Stepwise substitutions in a minibinder against an ANTAR domain-containing protein

The target is an ANTAR domain-containing protein from a bioreactor metagenome.

Target sequence: MVSAMETRLVMFQKENMKLQKKIQDMRLVDRAKSVLMQCLKMDEDSAHHYMEKQAMDLRCTKAEIAQNIIRTYKN

Starting minibinder sequence: SDADAGLSPRERRERRRLKREVRRVLRANERFLRSVREAAGSMSPEELARVEAEAARLNRNNEVLRDVLAQ

Co-folded model of the target and the binder:
């Protein structure tokens, strides 16, 4: 029998995993913006809106767009 | 701060919102871990071993979260 304490631990671990993914996604998006600014000479506002438009048009997350950008232009 | 110097006002607002969520989760985790320590004496050895292993993992995650707040 799994105790109530163990059940709560599993729930806390799931919450932590979700939060850590949010942190990683934010860092990935920030990194992709830097790539766009360096490689395509965009300012920050243009890079931000470009990524939002791509995510909307392709119906995917900004983190997925960020991964594609980094893969395309990485050194 | 580290790479924050290159962030827009929009990105800083998003980071602040994320940090608030991190603080809330961290506080809840710390409160729960304290309750685990207070209940340790009432657990069977088998239950205690399982709970302590998971609590140690959660505590290591809390250290990562504290580092996020320090950034």
């Amino acid at each position: 029998m799994v105790s109530a304490m163990e059940t709560r631990l599993v729930m806390f671990q799931k919450e932590n995993m979700k939060l850590q993914k949010k942190i990683q996604d934010m860092r990935l998006v920030d990194r992709a913006k830097s790539v766009l600014m360096q490689c395509l000479k965009m300012d920050e506002d243009s890079a931000h809106h470009y990524m939002e438009k791509q995510a909307m048009d392709l119906r995917c997350t900004k983190a997925e767009i960020a991964q594609n950008i980094i893969r395309t232009y990485k050194n | 701060s580290d790479a924050d110097a290159g962030l827009s006002p929009r990105e800083r607002r998003e980071r602040r919102r994320l940090k608030r969520e991190v603080r809330r989760v961290l506080r809840a985790n710390e409160r729960f871990l304290r309750s685990v320590r207070e209940a340790a004496g009432s657990m069977s050895p088998e239950e205690l071993a399982r709970v302590e292993a998971e609590a140690a993992r959660l505590n290591r995650n809390n250290e990562v979260l504290r580092d996020v707040l320090a950034q």

All structures and binding outcomes described here are computed predictions, not measurements.

Step 1, R10H/L18K/E21A, is flagged for a large predicted loss of affinity. In the starting binder, R10 forms salt bridges with target E44 and D45, L18 rests against target I23 and M26, and E21 pairs with target K22. The variant cannot be placed reliably on the target. Losing charge pairs and putting lysine on a hydrophobic patch are both plausible causes.

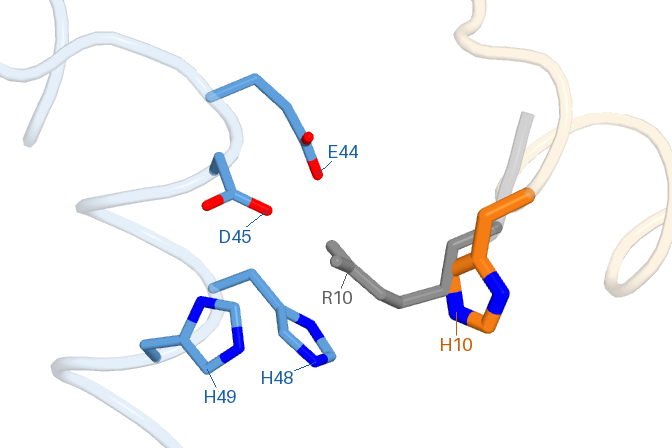
R10H overlaid on the starting pose near target E44, D45, H48 and H49, with the old side chain gray, the new one orange and target residues blue. Dashes in these pictures mark polar contacts in a single prediction; only those that persist from model to model count as bonds in the text.

Step 2, N29E, seems to help predicted binding. Binder position 29 trades a hydrogen bond to target N16 for packing against target F12, perhaps through the longer reach of glutamate. Elsewhere, binder L18 and N61 gain contacts with target K22 and Q13, respectively. The variant becomes the parent sequence, the best design so far and the basis for further substitutions.

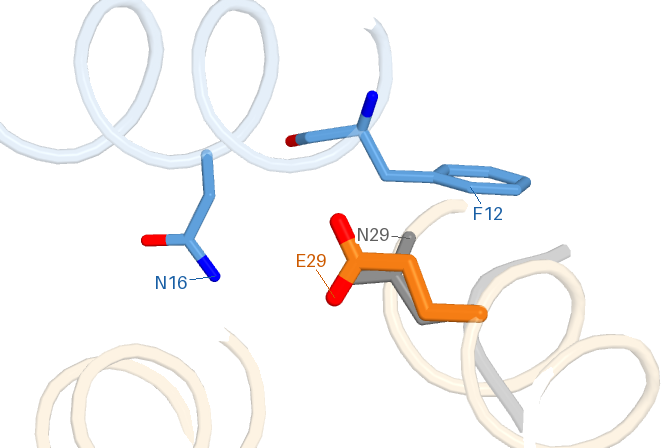
N29E beside target F12 and N16.

Carrying L65M in step 3, the binder is predicted to be weaker than the parent sequence. Both side chains lie against target N16 and L19, so the local contacts do not explain the loss, although binder E21 now sits near the like-charged target E15. L65 is kept.

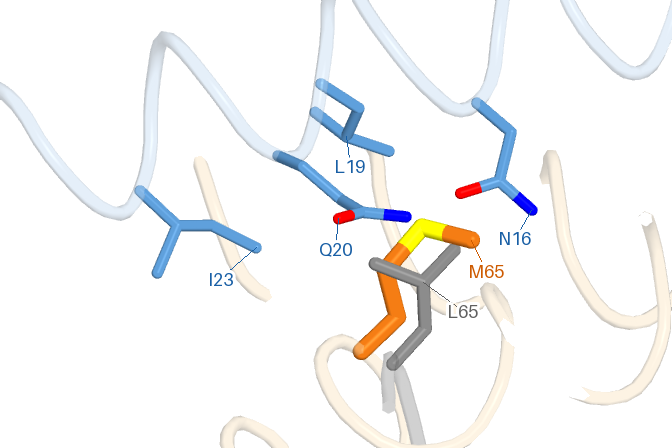
L65M with target N16, L19, Q20 and I23.

Introduced in step 4, E11Y is a neutral change for predicted binding and is not kept. Binder E11 forms a salt bridge with target K33 but lies close to the acidic D30 and E44. Tyrosine gives up both attraction and repulsion and leans on target M26 and D30, effects that may cancel.

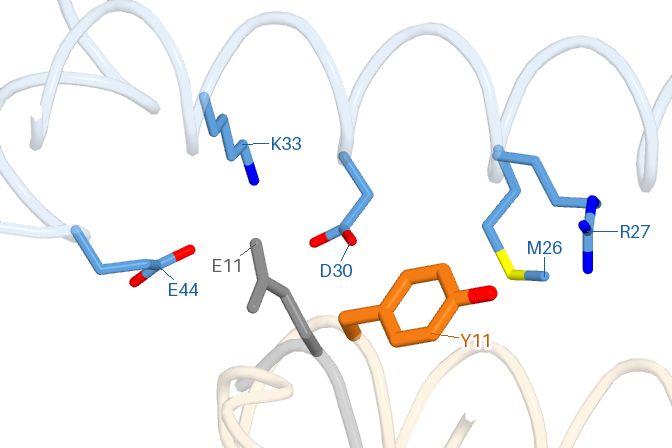
E11Y among target M26, R27, D30, K33 and E44.

Step 5, A55L, is flagged as leaving predicted affinity about the same. Either side chain only grazes target L9, so the added hydrophobic bulk apparently finds little to cover. The binder keeps A55.

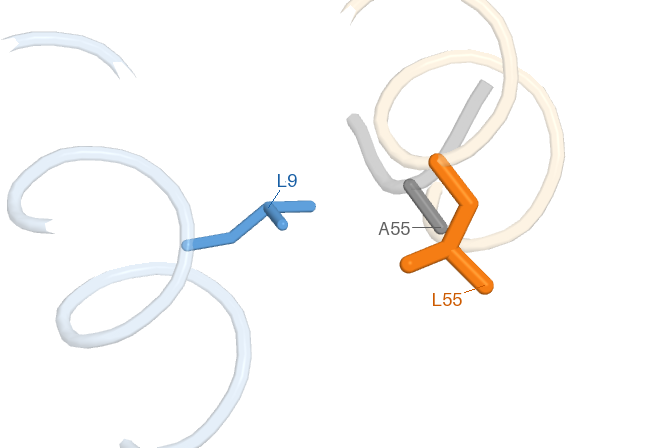
A55L near target L9.

Step 6, V25K/N61H, seems not to matter for predicted binding. Where binder N61 hydrogen-bonds to target Q13, histidine spreads across Q13, N16 and M17 and makes a backbone hydrogen bond with Q20. Binder K25 retains valine's contact with target L19 but not with E15. A gain at one site may offset a loss at the other, and the pair is not adopted.

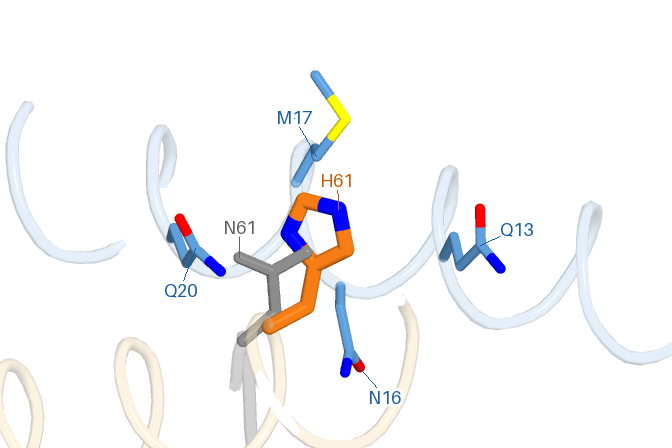
N61H with target Q13, N16, M17 and Q20.

With R10Y/E11Q/L65I in step 7, the binder is expected to be weaker than the parent sequence. Binder Y10 and Q11 hydrogen-bond to target D45 and D30, respectively, but the salt bridges to target E44, D45 and K33 disappear. Binder I65 extends its packing to target Q20 and I23. The lost charge pairs may outweigh this extra contact, and all three substitutions are dropped.

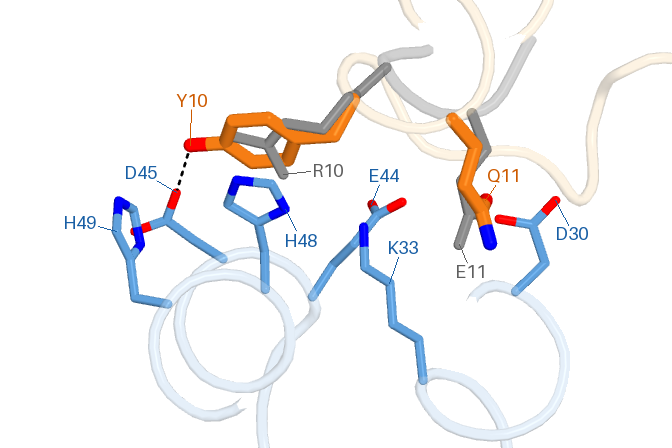
R10Y/E11Q facing target D30, K33, E44, D45 and H48.

In step 8, E47F/R57M is neutral for modelled binding and is not retained. Binder position 47 shifts from target V2 to S3 and E6, while M57 touches target Q13 as arginine does. Hydrophobic side chains may have little to gain against these polar residues.

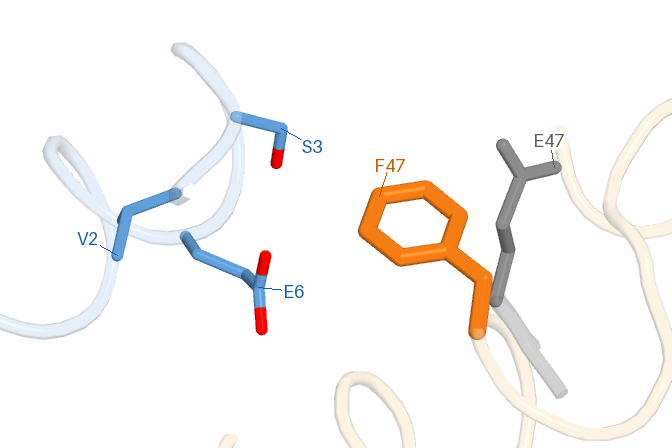
E47F near target V2, S3 and E6.

Step 9, R37D/N61H, is flagged for a predicted affinity gain. Binder H61 again covers target Q13, N16 and M17 and hydrogen-bonds to Q20. Binder E29 gains a hydrogen bond to target N16, and binder E54 adds contacts with target V10 and Q13. Position 37 has no consistent target contact before or after, which makes histidine the likelier contributor, but neither substitution is tested alone and the charge reversal could act indirectly. Both enter the parent sequence.

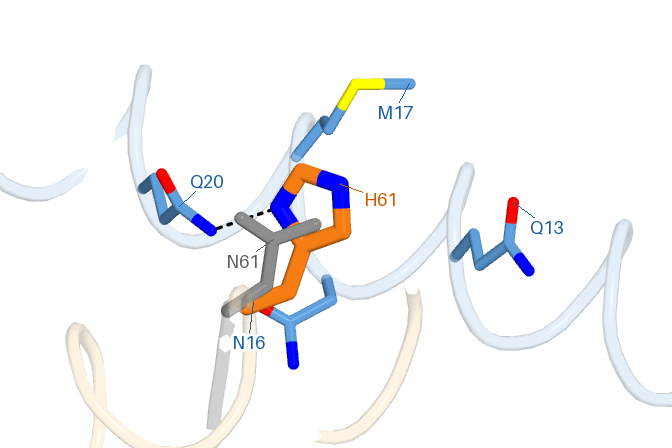
N61H alongside target Q13, N16, M17 and Q20.

Step 10, E29N/E47R, seems to hurt predicted binding greatly. Binder N29 still touches target F12 but lacks the hydrogen bond to N16, and binder position 47 moves from target V2 to S3. The result agrees with the preference for glutamate in step 2, although E47R may share responsibility. The parent sequence stands.

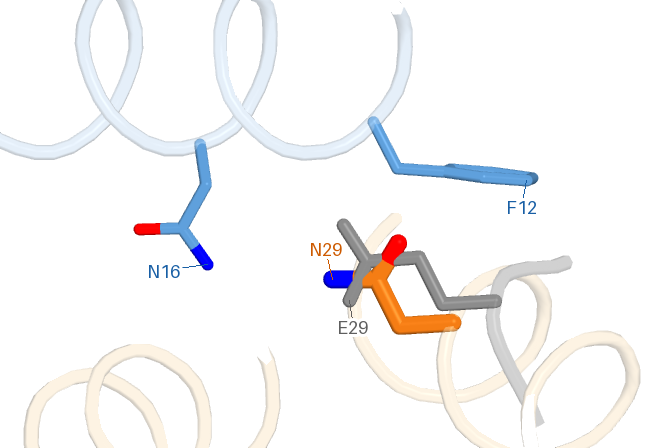
E29N beside target F12 and N16.

Carrying L18F/L33M/N62R in step 11, the binder is predicted to be stronger than the parent sequence. Binder F18 keeps leucine's contacts with target K22, I23 and M26 and adds L19. Binder position 33 still only brushes target L9, and position 62 loses its hydrogen bond to target N16. Broader coverage of the hydrophobic patch by an aromatic ring is a plausible explanation, though it is not isolated. All three are carried forward.

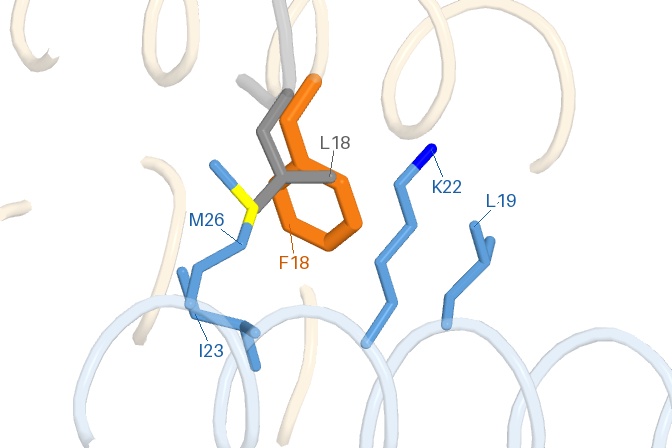
L18F against target L19, K22, I23 and M26.

Introduced alone in step 12, E29V is a major setback for predicted binding and is discarded. Binder E29 both packs against target F12 and hydrogen-bonds to N16, whereas the variant has no dependable bound arrangement. Valine's short, branched side chain cannot hydrogen-bond and suits a helix less well, and either property could contribute.

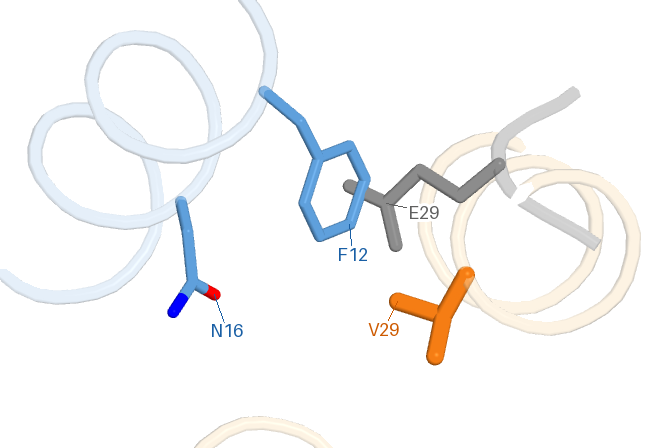
E29V with target F12 and N16.

Step 13, R10N/E29L, is flagged for a large loss of computed affinity and is not kept. Its placement on the target is again uncertain. Asparagine cannot replace the salt bridges to target E44 and D45, and leucine cannot supply the hydrogen bond to target N16. Either loss may be responsible.

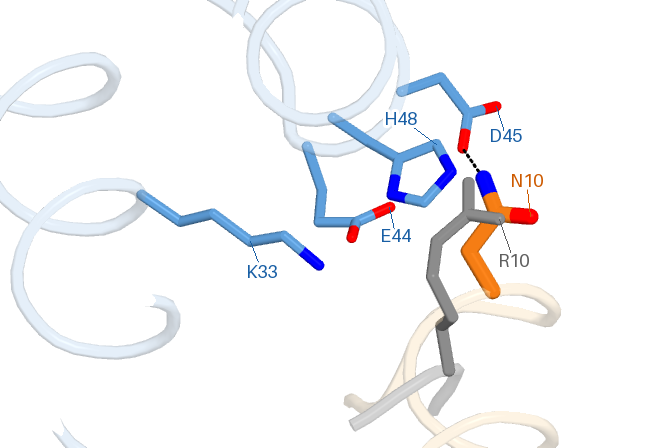
R10N near target K33, E44, D45 and H48.

Step 14, R24K/L65T, appears to hurt modelled binding and is dropped. Binder position 24 makes no lasting target contact in either form. At position 65, leucine's packing against target N16, L19 and Q20 gives way to hydrogen bonds with N16 and Q20. Together with step 3, this suggests that leucine's shape matters and that polar bonds do not make up for it.

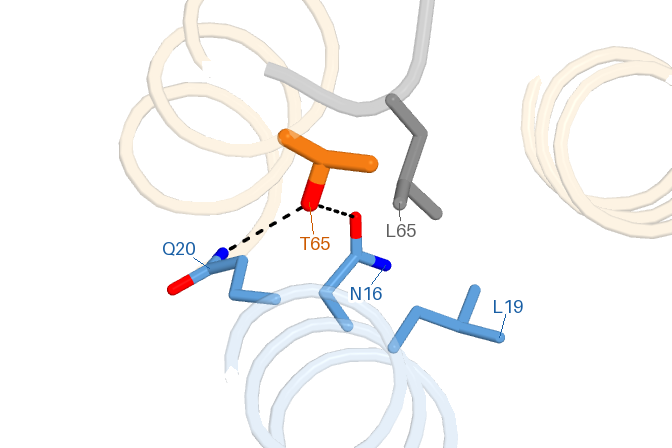
L65T with target N16, L19 and Q20.

With E47Q/V68P in step 15, the binder is expected to be far weaker than the parent sequence, which stands. Binder positions 47 and 68 still meet target V2 and I23, respectively, so their contacts offer no explanation. Proline lacks a backbone amide hydrogen and may distort the end of the binder's second helix.

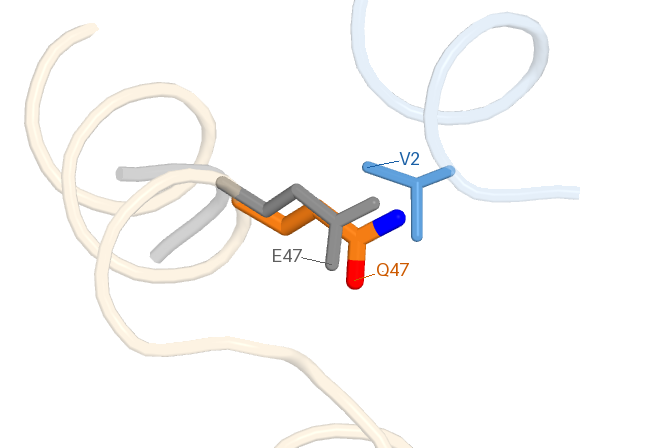
E47Q beside target V2.

In step 16, L58W is a large setback for predicted binding, and leucine stays. Binder L58 lies against target F12 and Q13, whereas tryptophan meets L9 and F12. One helical turn away, binder E54 loses its packing with target V10 and its hydrogen bonds to Q13, suggesting that the bulky ring disturbs a close fit.

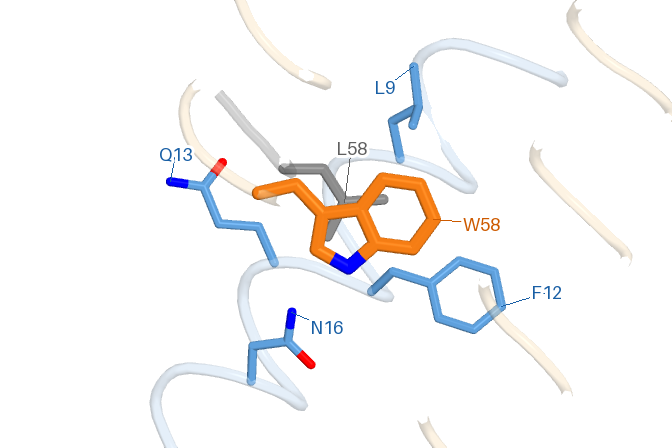
L58W among target L9, F12, Q13 and N16.

Step 17, E11R/F32E/A39I, is flagged for a steep fall in predicted affinity and is not adopted. Binder R11 pairs with target D30 but faces a like charge at K33. Binder E32 gains a salt bridge to target R8, loses M5 and places a carboxylate against the hydrophobic L9 and F12. Binder position 39 keeps its contact with target M5. Replacing the aromatic ring with a charge is a likely cost, though the three effects cannot be separated.

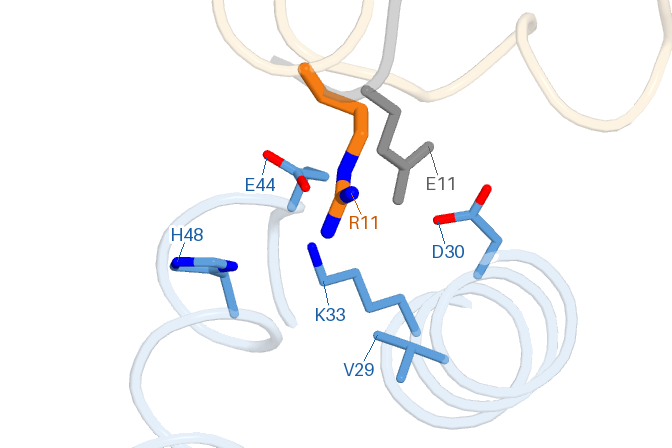
E11R with target V29, D30, K33, E44 and H48.

The best design is the parent sequence from step 11. It carries L18F/N29E/L33M/R37D/N61H/N62R and is predicted to bind far better than the starting design.

Final sequence: SDADAGLSPRERRERRRFKREVRRVLRAEERFMRSVDEAAGSMSPEELARVEAEAARLNRHREVLRDVLAQ

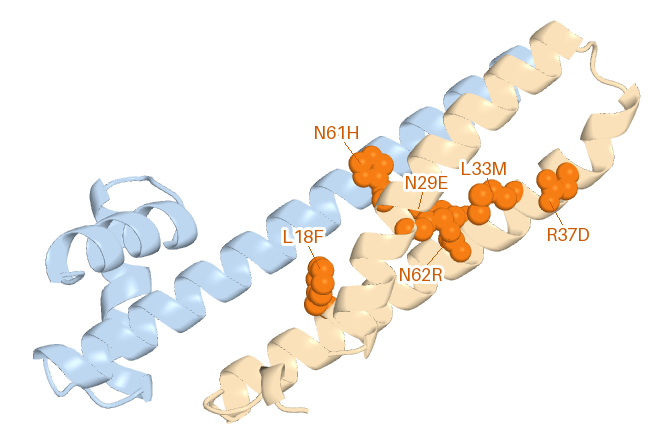
The final complex, with the target pale blue, the binder pale orange and side chains that differ from the start as orange spheres.

Overall, the predictions favor a binder whose two helices cover the target's hydrophobic helical surface with well-fitted side chains. These include aromatic residues at binder position 18, over target L19, I23 and M26, and at position 32, over target M5, L9 and F12, along with leucines at positions 58 and 65. The favored polar residues on the binder are R10 opposite target E44 and D45, E29 against target F12 and N16, and H61 across target Q13, N16, M17 and Q20. Single substitutions support the choices at 29, 58 and 65, while the others rest on contacts and combined changes.

The predictions disfavor valine or asparagine at binder position 29, tryptophan at 58 and methionine at 65. Less directly, they argue against removing the charge at 10, adding one at 18 or 32, shortening 65 to threonine or placing proline at 68. Extra hydrophobic character at 11, 47, 55 or 57 is tolerated in the variants tested but brings no predicted gain.